Researcher: A bulky tryptophan sits on a helix of our target, UPF0102 protein DRP58_08955 from Spirochaetota. The binder is a nanobody, numbered sequentially rather than by an antibody scheme.

The target sequence is: MNNISSSRQKVELGEKGEKIAEEYLKDCGYQILKRNYMVGHSDIDILAKNNDFLVFIEVRTKSNSDRGMPEDTLTKKKLWRMKKTAELYITFNHYQGLARLDAVCIVLDNLDKVRHIEHYEGVG

The starting nanobody is: QVQLVESGGGLVQAGGSLRLSCAASGYTSSIVATGWFRQAPGKEREGVAAMDSGDDATLYADSVKGRFTISRDKGKNTVYLQMDSLKPEDTATYYCAAVNRDLFASAFYQWGQGTQVTVSS

The predicted pose of the binder on its target:
């Protein structure tokens, strides 16, 4: 049975993961443009530039070594939604350059330290 | 190719409403999104609203949220922009544009010729 503390912990985990992903991407030379940008009914977790690419990043975070990896939550339906969200943003901003969909997948331990972080370029 | 024709512009007093139409013809099945843009004299063209052709997800400029609504009629291959509570600052030439399927290569935009909207105080 879930309780209020468990639900709050899941929200806080996601927010922590997004901050970690942003710092990771900056360290890799990405220029962060936006975080948590609402597009229609969906968010872009992180929007960034890297070299000639406009990069739409989905952040997936899990706590501890629970069953499965954060990558397992990147379903075909989620990837399709990410692509549609990116296309809408690109249209709105009249962007004519290259674009890419990425995922940053993070596992945190019970002290909120990074156990694993994996960056998947070109997931779409 | 896709051809786009805008209509519905005109002169309206502040607080008034207009509905713009963007009729598409040609190879419309290749369109992944349609957008409305505007350009006032001396300013760069800016995005106003966009709509995904698949799931009808929308995006609006902050300056028009709550006042403008993008919609479509799938049977007529037409996208609309309902503009309510118009302000003099909305005065511009309004353009529609369609984007073809090419996210991972350069996007290919096809533009209409524009329709003038003038909002008087």
């Amino acid at each position: 049975m879930n309780n209020i503390s468990s639900s709050r912990q899941k929200v806080e985990l996601g927010e922590k993961g997004e901050k970690i992903a942003e710092e990771y991407l900056k360290d890799c030379g990405y220029q962060i443009l936006k975080r948590n940008y609402m597009v229609g009914h969906s968010d872009i977790d992180i929007l960034a530039k890297n070299n000639d690419f406009l990069v739409f990043i989905e952040v997936r975070t899990k706590s501890n070594s629970d069953r499965g990896m954060p990558e397992d939550t990147l379903t075909k339906k989620k990837l399709w939604r990410m692509k549609k969200t990116a296309e809408l943003y690109i249209t709105f901003n009249h962007y004519q350059g290259l674009a890419r969909l990425d995922a940053v997948c993070i596992v945190l331990d019970n002290l909120d330290k990074v156990r694993h972080i994996e960056h998947y370029e070109g997931v779409g | 190719q896709v051809q786009l024709v805008e209509s519905g512009g005109g002169l309206v007093q502040a607080g008034g409403s207009l509905r713009l139409s963007c009729a598409a013809s040609g190879y419309t099945s290749s369109i992944v999104a349609t957008g409305w843009f505007r350009q006032a004299p001396g300013k760069e063209r800016e995005g106003v609203a966009a709509m995904d052709s698949g799931d009808d997800a929308t995006l609006y400029a902050d300056s028009v949220k709550g006042r403008f609504t993008i919609s479509r009629d799938k049977g007529k291959n037409t996208v609309y922009l309902q503009m309510d509570s118009l302000k003099p600052e909305d005065t511009a030439t309004y353009y529609c544009a369609a984007v073809n399927r090419d996210l991972f290569a350069s996007a290919f935009y096809q533009w209409g010729q524009g329709t003038q909207v003038t909002v008087s105080s």

Modeller: Every structure and binding outcome here is computed, not measured. The starting nanobody has no reliably predicted placement on the target.

Researcher: What would you expect Tyr109Phe, in the nanobody's CDR3, to do to binding?

Modeller: Probably strengthen it. A pose emerges, with Phe109 against the target's Thr91, His94 and Gln96. Only a hydroxyl is removed, so I infer that this spot prefers a ring with a nonpolar tip. Phe109 is carried forward.

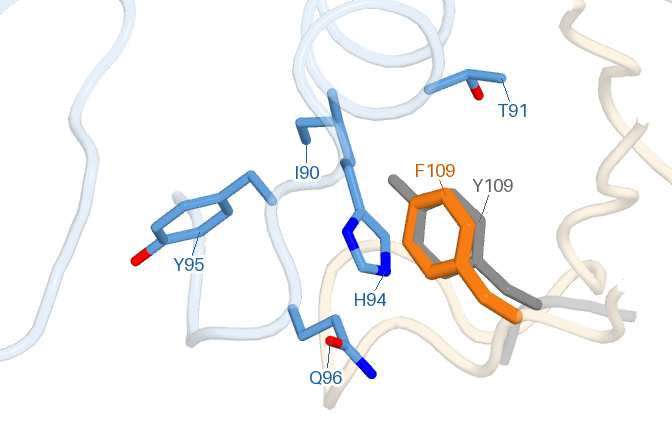
Tyr109Phe near target Thr91, His94 and Gln96, with the old side chain gray, the new one orange and target residues blue. In every panel, a dashed line is a polar contact in that particular model; a bond that most other predictions lack is treated as absent in the text.

Researcher: If the best design so far acquires Ala105Ile + Ser106Gln in CDR3, which way does binding move?

Modeller: Probably nowhere. Ile105 only grazes target Leu98, as alanine does. Gln106 turns light contact into packing on target Gly97 and a hydrogen bond to the Gln96 backbone, without a net predicted benefit. Neither is kept.

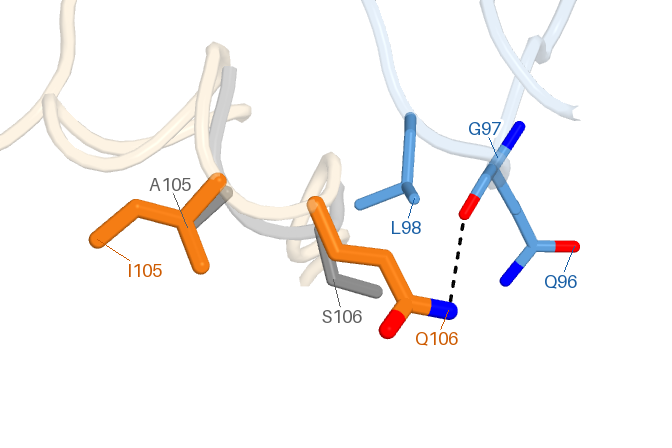
Ala105Ile + Ser106Gln beside target Gln96, Gly97 and Leu98.

Researcher: Does the Thr58Val + Phe109Ile variant lose affinity?

Modeller: Yes, a large loss is predicted, with no dependable pose. Thr58, in CDR2, only brushes target Gly40 and Leu88, so I suspect the loss of the ring at 109, though this pair cannot separate the two.

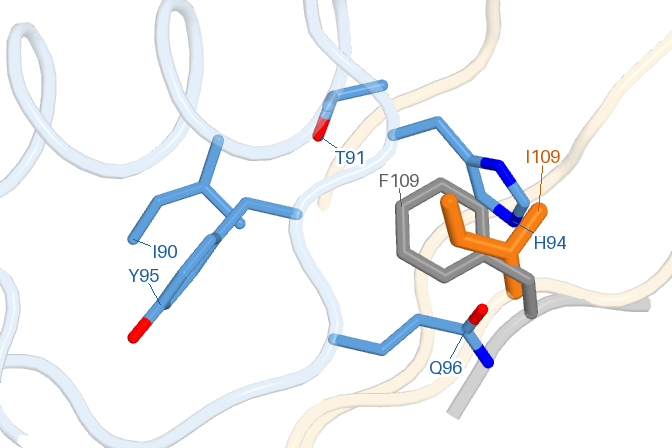
Phe109Ile, laid onto the earlier design's pose, near target Thr91, His94 and Gln96.

Researcher: Does binding get better or worse with Leu59Val + Leu103Ile + Ala105Ser + Phe109Arg?

Modeller: Much worse, most likely, and the placement becomes uncertain. Leu103 and Ala105 contribute little contact. But the step shortens CDR2's Leu59, which rests on target Val39, Leu88 and Phe92, and replaces the ring at 109 with a charged chain. Either could be costly.

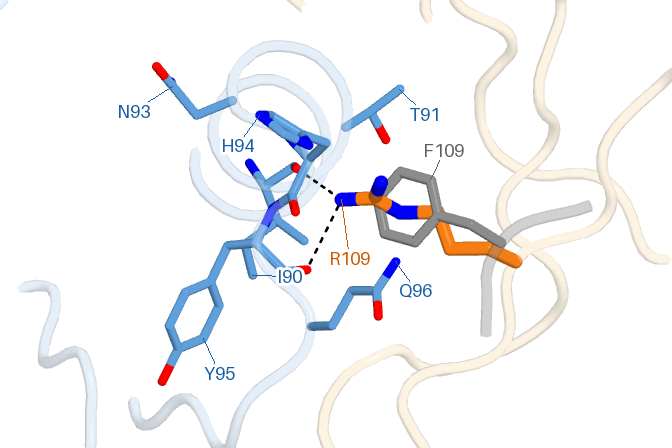
Phe109Arg near target Thr91, His94 and Gln96.

Researcher: What would you expect from Leu59Arg alone?

Modeller: Probably weaker binding. Arginine retains contact with target Phe92 but gives up Val39 and Leu88. Those three form a hydrophobic patch, which plausibly suits leucine better than a charged group that needs water or a polar partner.

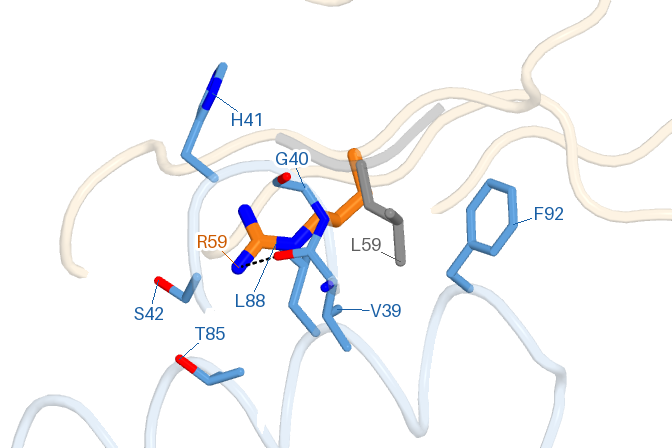
Leu59Arg near target Val39, Leu88 and Phe92.

Researcher: Suppose the best design so far takes Ala50Ser + Asp52Pro + Thr58Val + Phe109Tyr. Where does binding go?

Modeller: Downward, most likely, with no settled pose. In CDR2, serine adds polarity where Ala50 meets target Phe92, and proline removes Asp52's salt bridge to target Lys84. Restoring Tyr109 also undoes the earlier gain, so the CDR2 mutations need not be responsible.

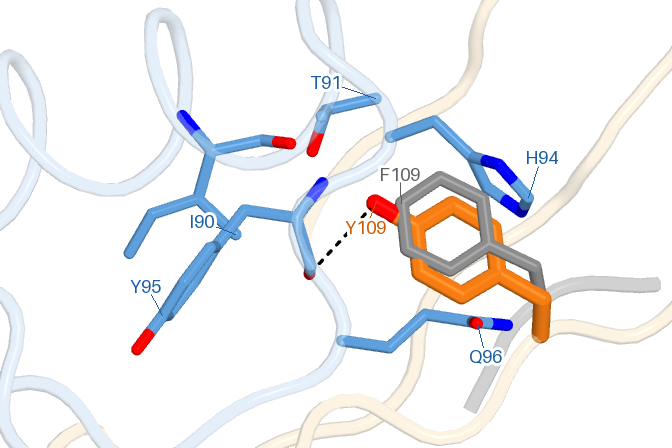
Phe109Tyr near target Thr91, His94 and Gln96.

Researcher: Does Leu59Ile cost affinity?

Modeller: No, predicted affinity is preserved. Isoleucine loses target Val39 but holds Leu88 and Phe92, while the binder's Thr58 gains a backbone-to-backbone hydrogen bond with target Gly40. The patch seems to tolerate another hydrophobic shape. Leu59 stays.

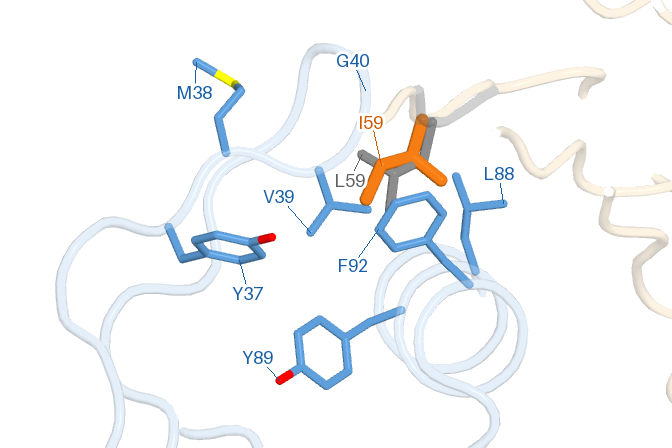
Leu59Ile near target Val39, Gly40, Leu88 and Phe92.

Researcher: Is binding better or worse with Ala50Arg + Phe104Trp?

Modeller: Far worse, by prediction, and no trustworthy pose remains. Arginine puts bulk and charge where little Ala50 meets target Phe92. Tryptophan enlarges a CDR3 residue that skims the target from Leu98 to Leu101. Crowding at either place is plausible.

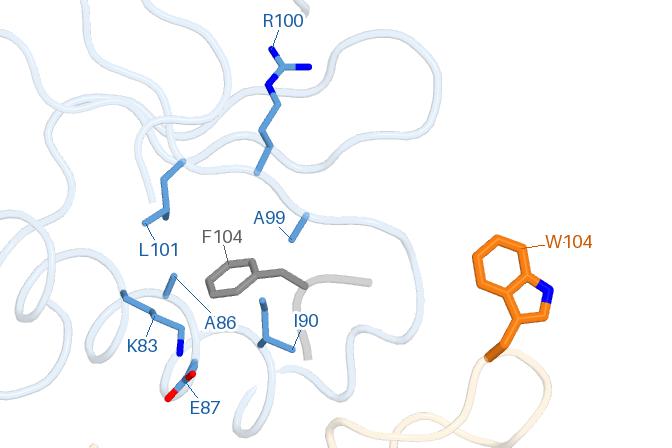
Phe104Trp, laid onto the earlier design's pose, near target Ala99, Arg100 and Leu101.

Researcher: What should Asp52Asn do to binding?

Modeller: Probably strengthen it. Asp52 forms a salt bridge with target Lys84, but also lies near the negative Glu87. Neutral Asn52 hydrogen-bonds to the Lys84 backbone and packs against Lys84 and Leu88. Relieving the repulsion and adding these contacts apparently outweighs the lost bridge. This becomes the best design so far.

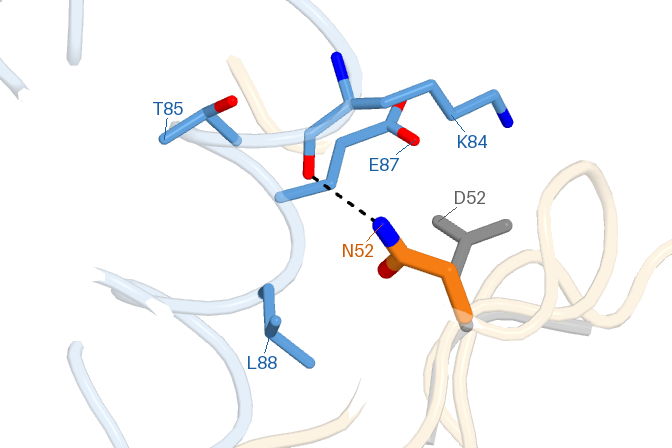
Asp52Asn near target Lys84, Glu87 and Leu88.

Researcher: If that design acquires Leu59Phe, which way does binding move?

Modeller: It probably stays flat. The ring covers the same target residues as leucine, Val39, Leu88 and Phe92, while the binder's Asn52 stops packing on Lys84. Extra size brings no evident reward, and Leu59 remains.

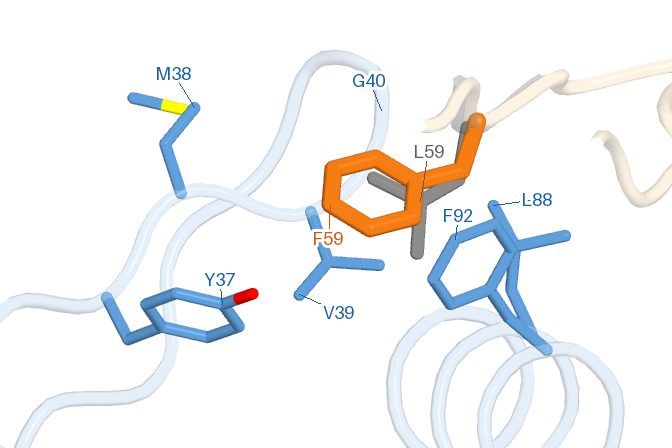
Leu59Phe near target Val39, Leu88 and Phe92.

Researcher: Does Phe109Ile by itself lose affinity?

Modeller: Yes, in the prediction it does. Isoleucine touches target His94 and Gln96 but no longer Thr91, and the binder's Ser106 loses its hydrogen bond to the Gln96 backbone. Hydrophobicity alone seems insufficient here; the flat ring's reach probably matters.

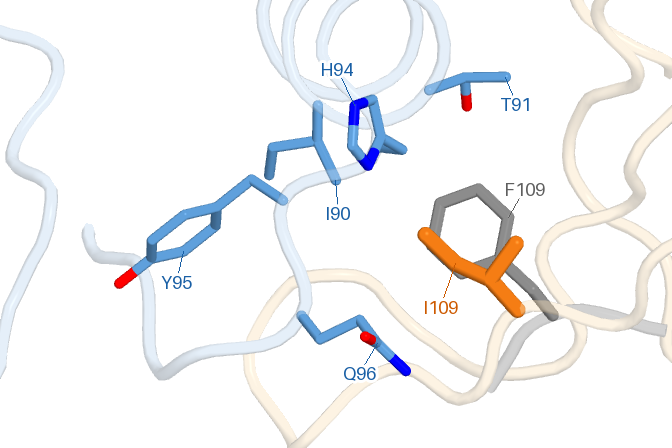
Phe109Ile near target Thr91, His94 and Gln96.

Researcher: Is binding better or worse with Val99Phe in CDR3?

Modeller: Most likely neither. Valine packs on target Thr91, and phenylalanine adds Ile90. The binder's Asn52 gains a hydrogen bond to target Glu87, but Ser106 loses its bond to Gln96. These may cancel, and Val99 stays.

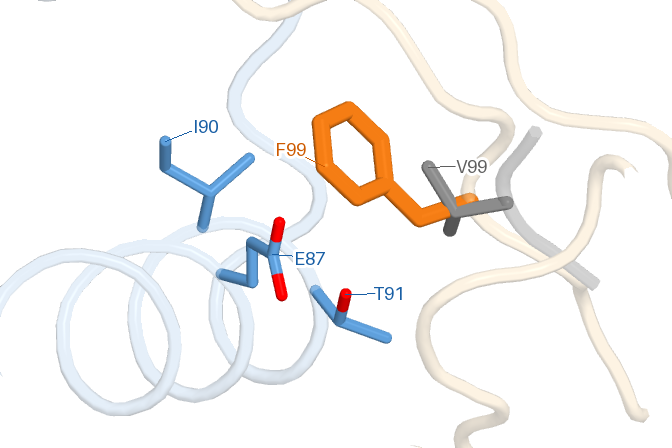
Val99Phe near target Ile90 and Thr91.

Researcher: What do you expect from Asn52Ser + Gly54Ile + Leu103Tyr + Phe104Leu?

Modeller: Probably much weaker binding. Ser52 lacks asparagine's hold on target Lys84. Phe104, by now well seated, has a backbone hydrogen bond with target Ala99 and packs on Ala86; Leu104 loses both. The binder's Ser106 and Leu59 shed contacts too.

There are gains: Ile54 reaches target Trp80, Tyr103 adds target Lys83 and Ala86, and the binder's Asp55 leaves Trp80 while forming a salt bridge to Lys84. They apparently cannot compensate, though no single mutation can be blamed.

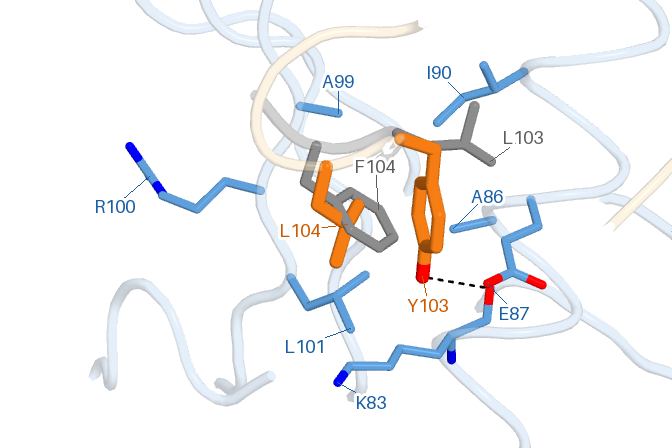
Leu103Tyr + Phe104Leu near target Lys83, Ala86, Glu87 and Ala99.

Researcher: With Ala50Ile + Gly54Ser + Leu59Asp + Ala107Arg added to the best design so far, where does binding go?

Modeller: Sharply downward, most likely, leaving no credible pose. Asp59 brings charge to the hydrophobic patch, which echoes Leu59Arg. But Ile50 could also crowd target Phe92, and Ser54 and Arg107 enlarge residues lying close to target Lys84 and the Tyr95 loop, respectively.

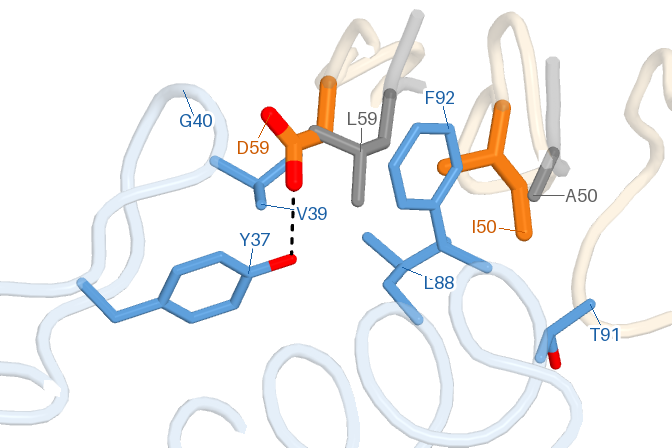
Ala50Ile + Leu59Asp near target Val39, Leu88 and Phe92.

Researcher: Does the Ala57Phe + Leu103Ile variant lose affinity?

Modeller: No, it is predicted to gain. In CDR2, Ala57 just brushes target Leu88, whereas Phe57 lies against Trp80, Arg81, Lys84 and Leu88. Ile103 keeps target Glu87 but lets go of Ile90. Elsewhere, the binder's Ala50 reaches Thr91, Asn52 hydrogen-bonds to Glu87, and Asp55 forms a salt bridge with Lys84. The ring is a tempting explanation, but its effect is not isolated. Both mutations are carried forward.

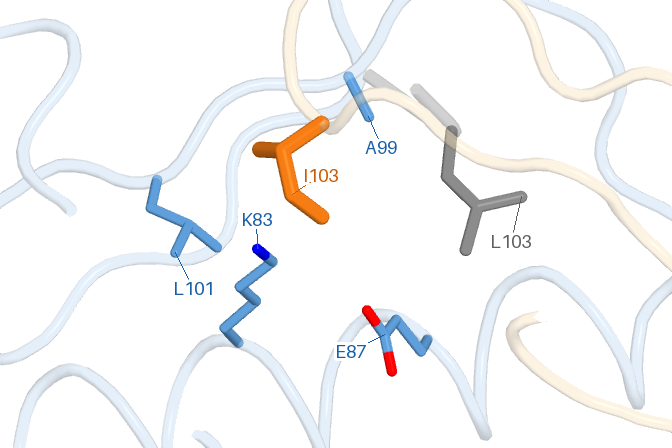
Leu103Ile, with the old binder laid onto the new pose, near target Lys83, Glu87 and Leu101.

Researcher: Is binding better or worse with Asp55Asn + Phe57Gly + Asp102Gly + Ser106Pro?

Modeller: Better, most likely. Asn55 keeps packing on target Trp80 and Lys84, without the salt bridge. Gly57 surrenders the ring's contacts, and Asn52 loses target Leu88. In CDR3, Gly102 lightly meets target Ile90 and Ala99, where aspartate has no lasting contact. Pro106 trades serine's hydrogen bond for packing on target Gly97 and Leu98.

The contacts do not readily explain the gain. Removing two negative charges or reshaping CDR3 might help. All four are kept.

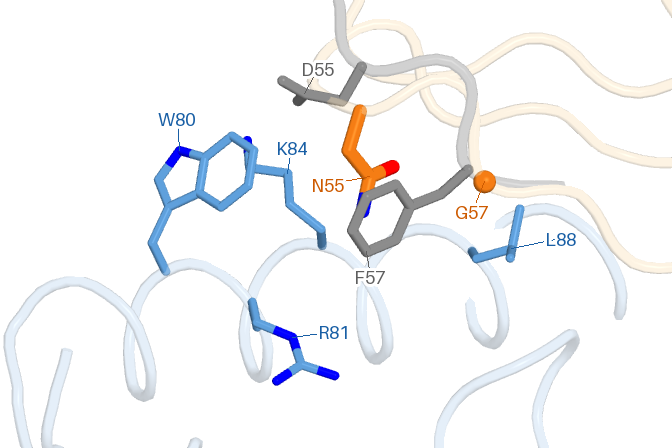
Asp55Asn + Phe57Gly near target Trp80, Arg81, Lys84 and Leu88.

Researcher: Which design is best overall?

Modeller: That one, with a confidently modelled interface and far better predicted binding than the start.

Its sequence is: QVQLVESGGGLVQAGGSLRLSCAASGYTSSIVATGWFRQAPGKEREGVAAMNSGNDGTLYADSVKGRFTISRDKGKNTVYLQMDSLKPEDTATYYCAAVNRGIFAPAFFQWGQGTQVTVSS

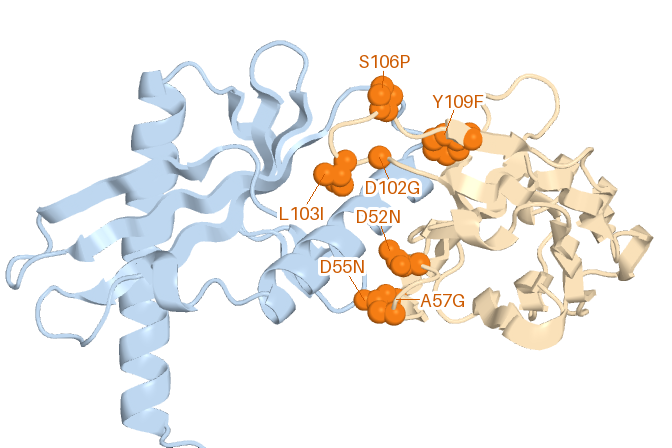
The final complex, with the target pale blue, the binder pale orange and side chains that differ from the start as orange spheres.

Researcher: So what does this target want from a binder?

Modeller: The predictions favor nonpolar cover for its helix and neighbouring loop. Binder position 109 does best with phenylalanine against target Thr91, His94 and Gln96. Position 59 wants a hydrophobic side chain on the Leu88 and Phe92 patch, with leucine, isoleucine and phenylalanine comparable. The binder's Ala50 and Val99, and framework residues Phe37, Ala61 and Trp111, add packing across target Thr91, Phe92 and His94.

Between target Lys84 and Glu87, they favor neutral, hydrogen-bonding asparagine at 52. Other features have support only from combined mutations: small alanine at 50, Asn55 beside target Trp80, Ile103 on Lys83 and Leu101, Phe104 pairing its backbone with Ala99, and Pro106 on Gly97 and Leu98.

They argue against charge at 59, aspartate at 52, and tyrosine or isoleucine at 109. Nor do they consistently reward bulk: larger side chains at 59 and 99 bring no predicted gain, and the best design does without a ring at 57.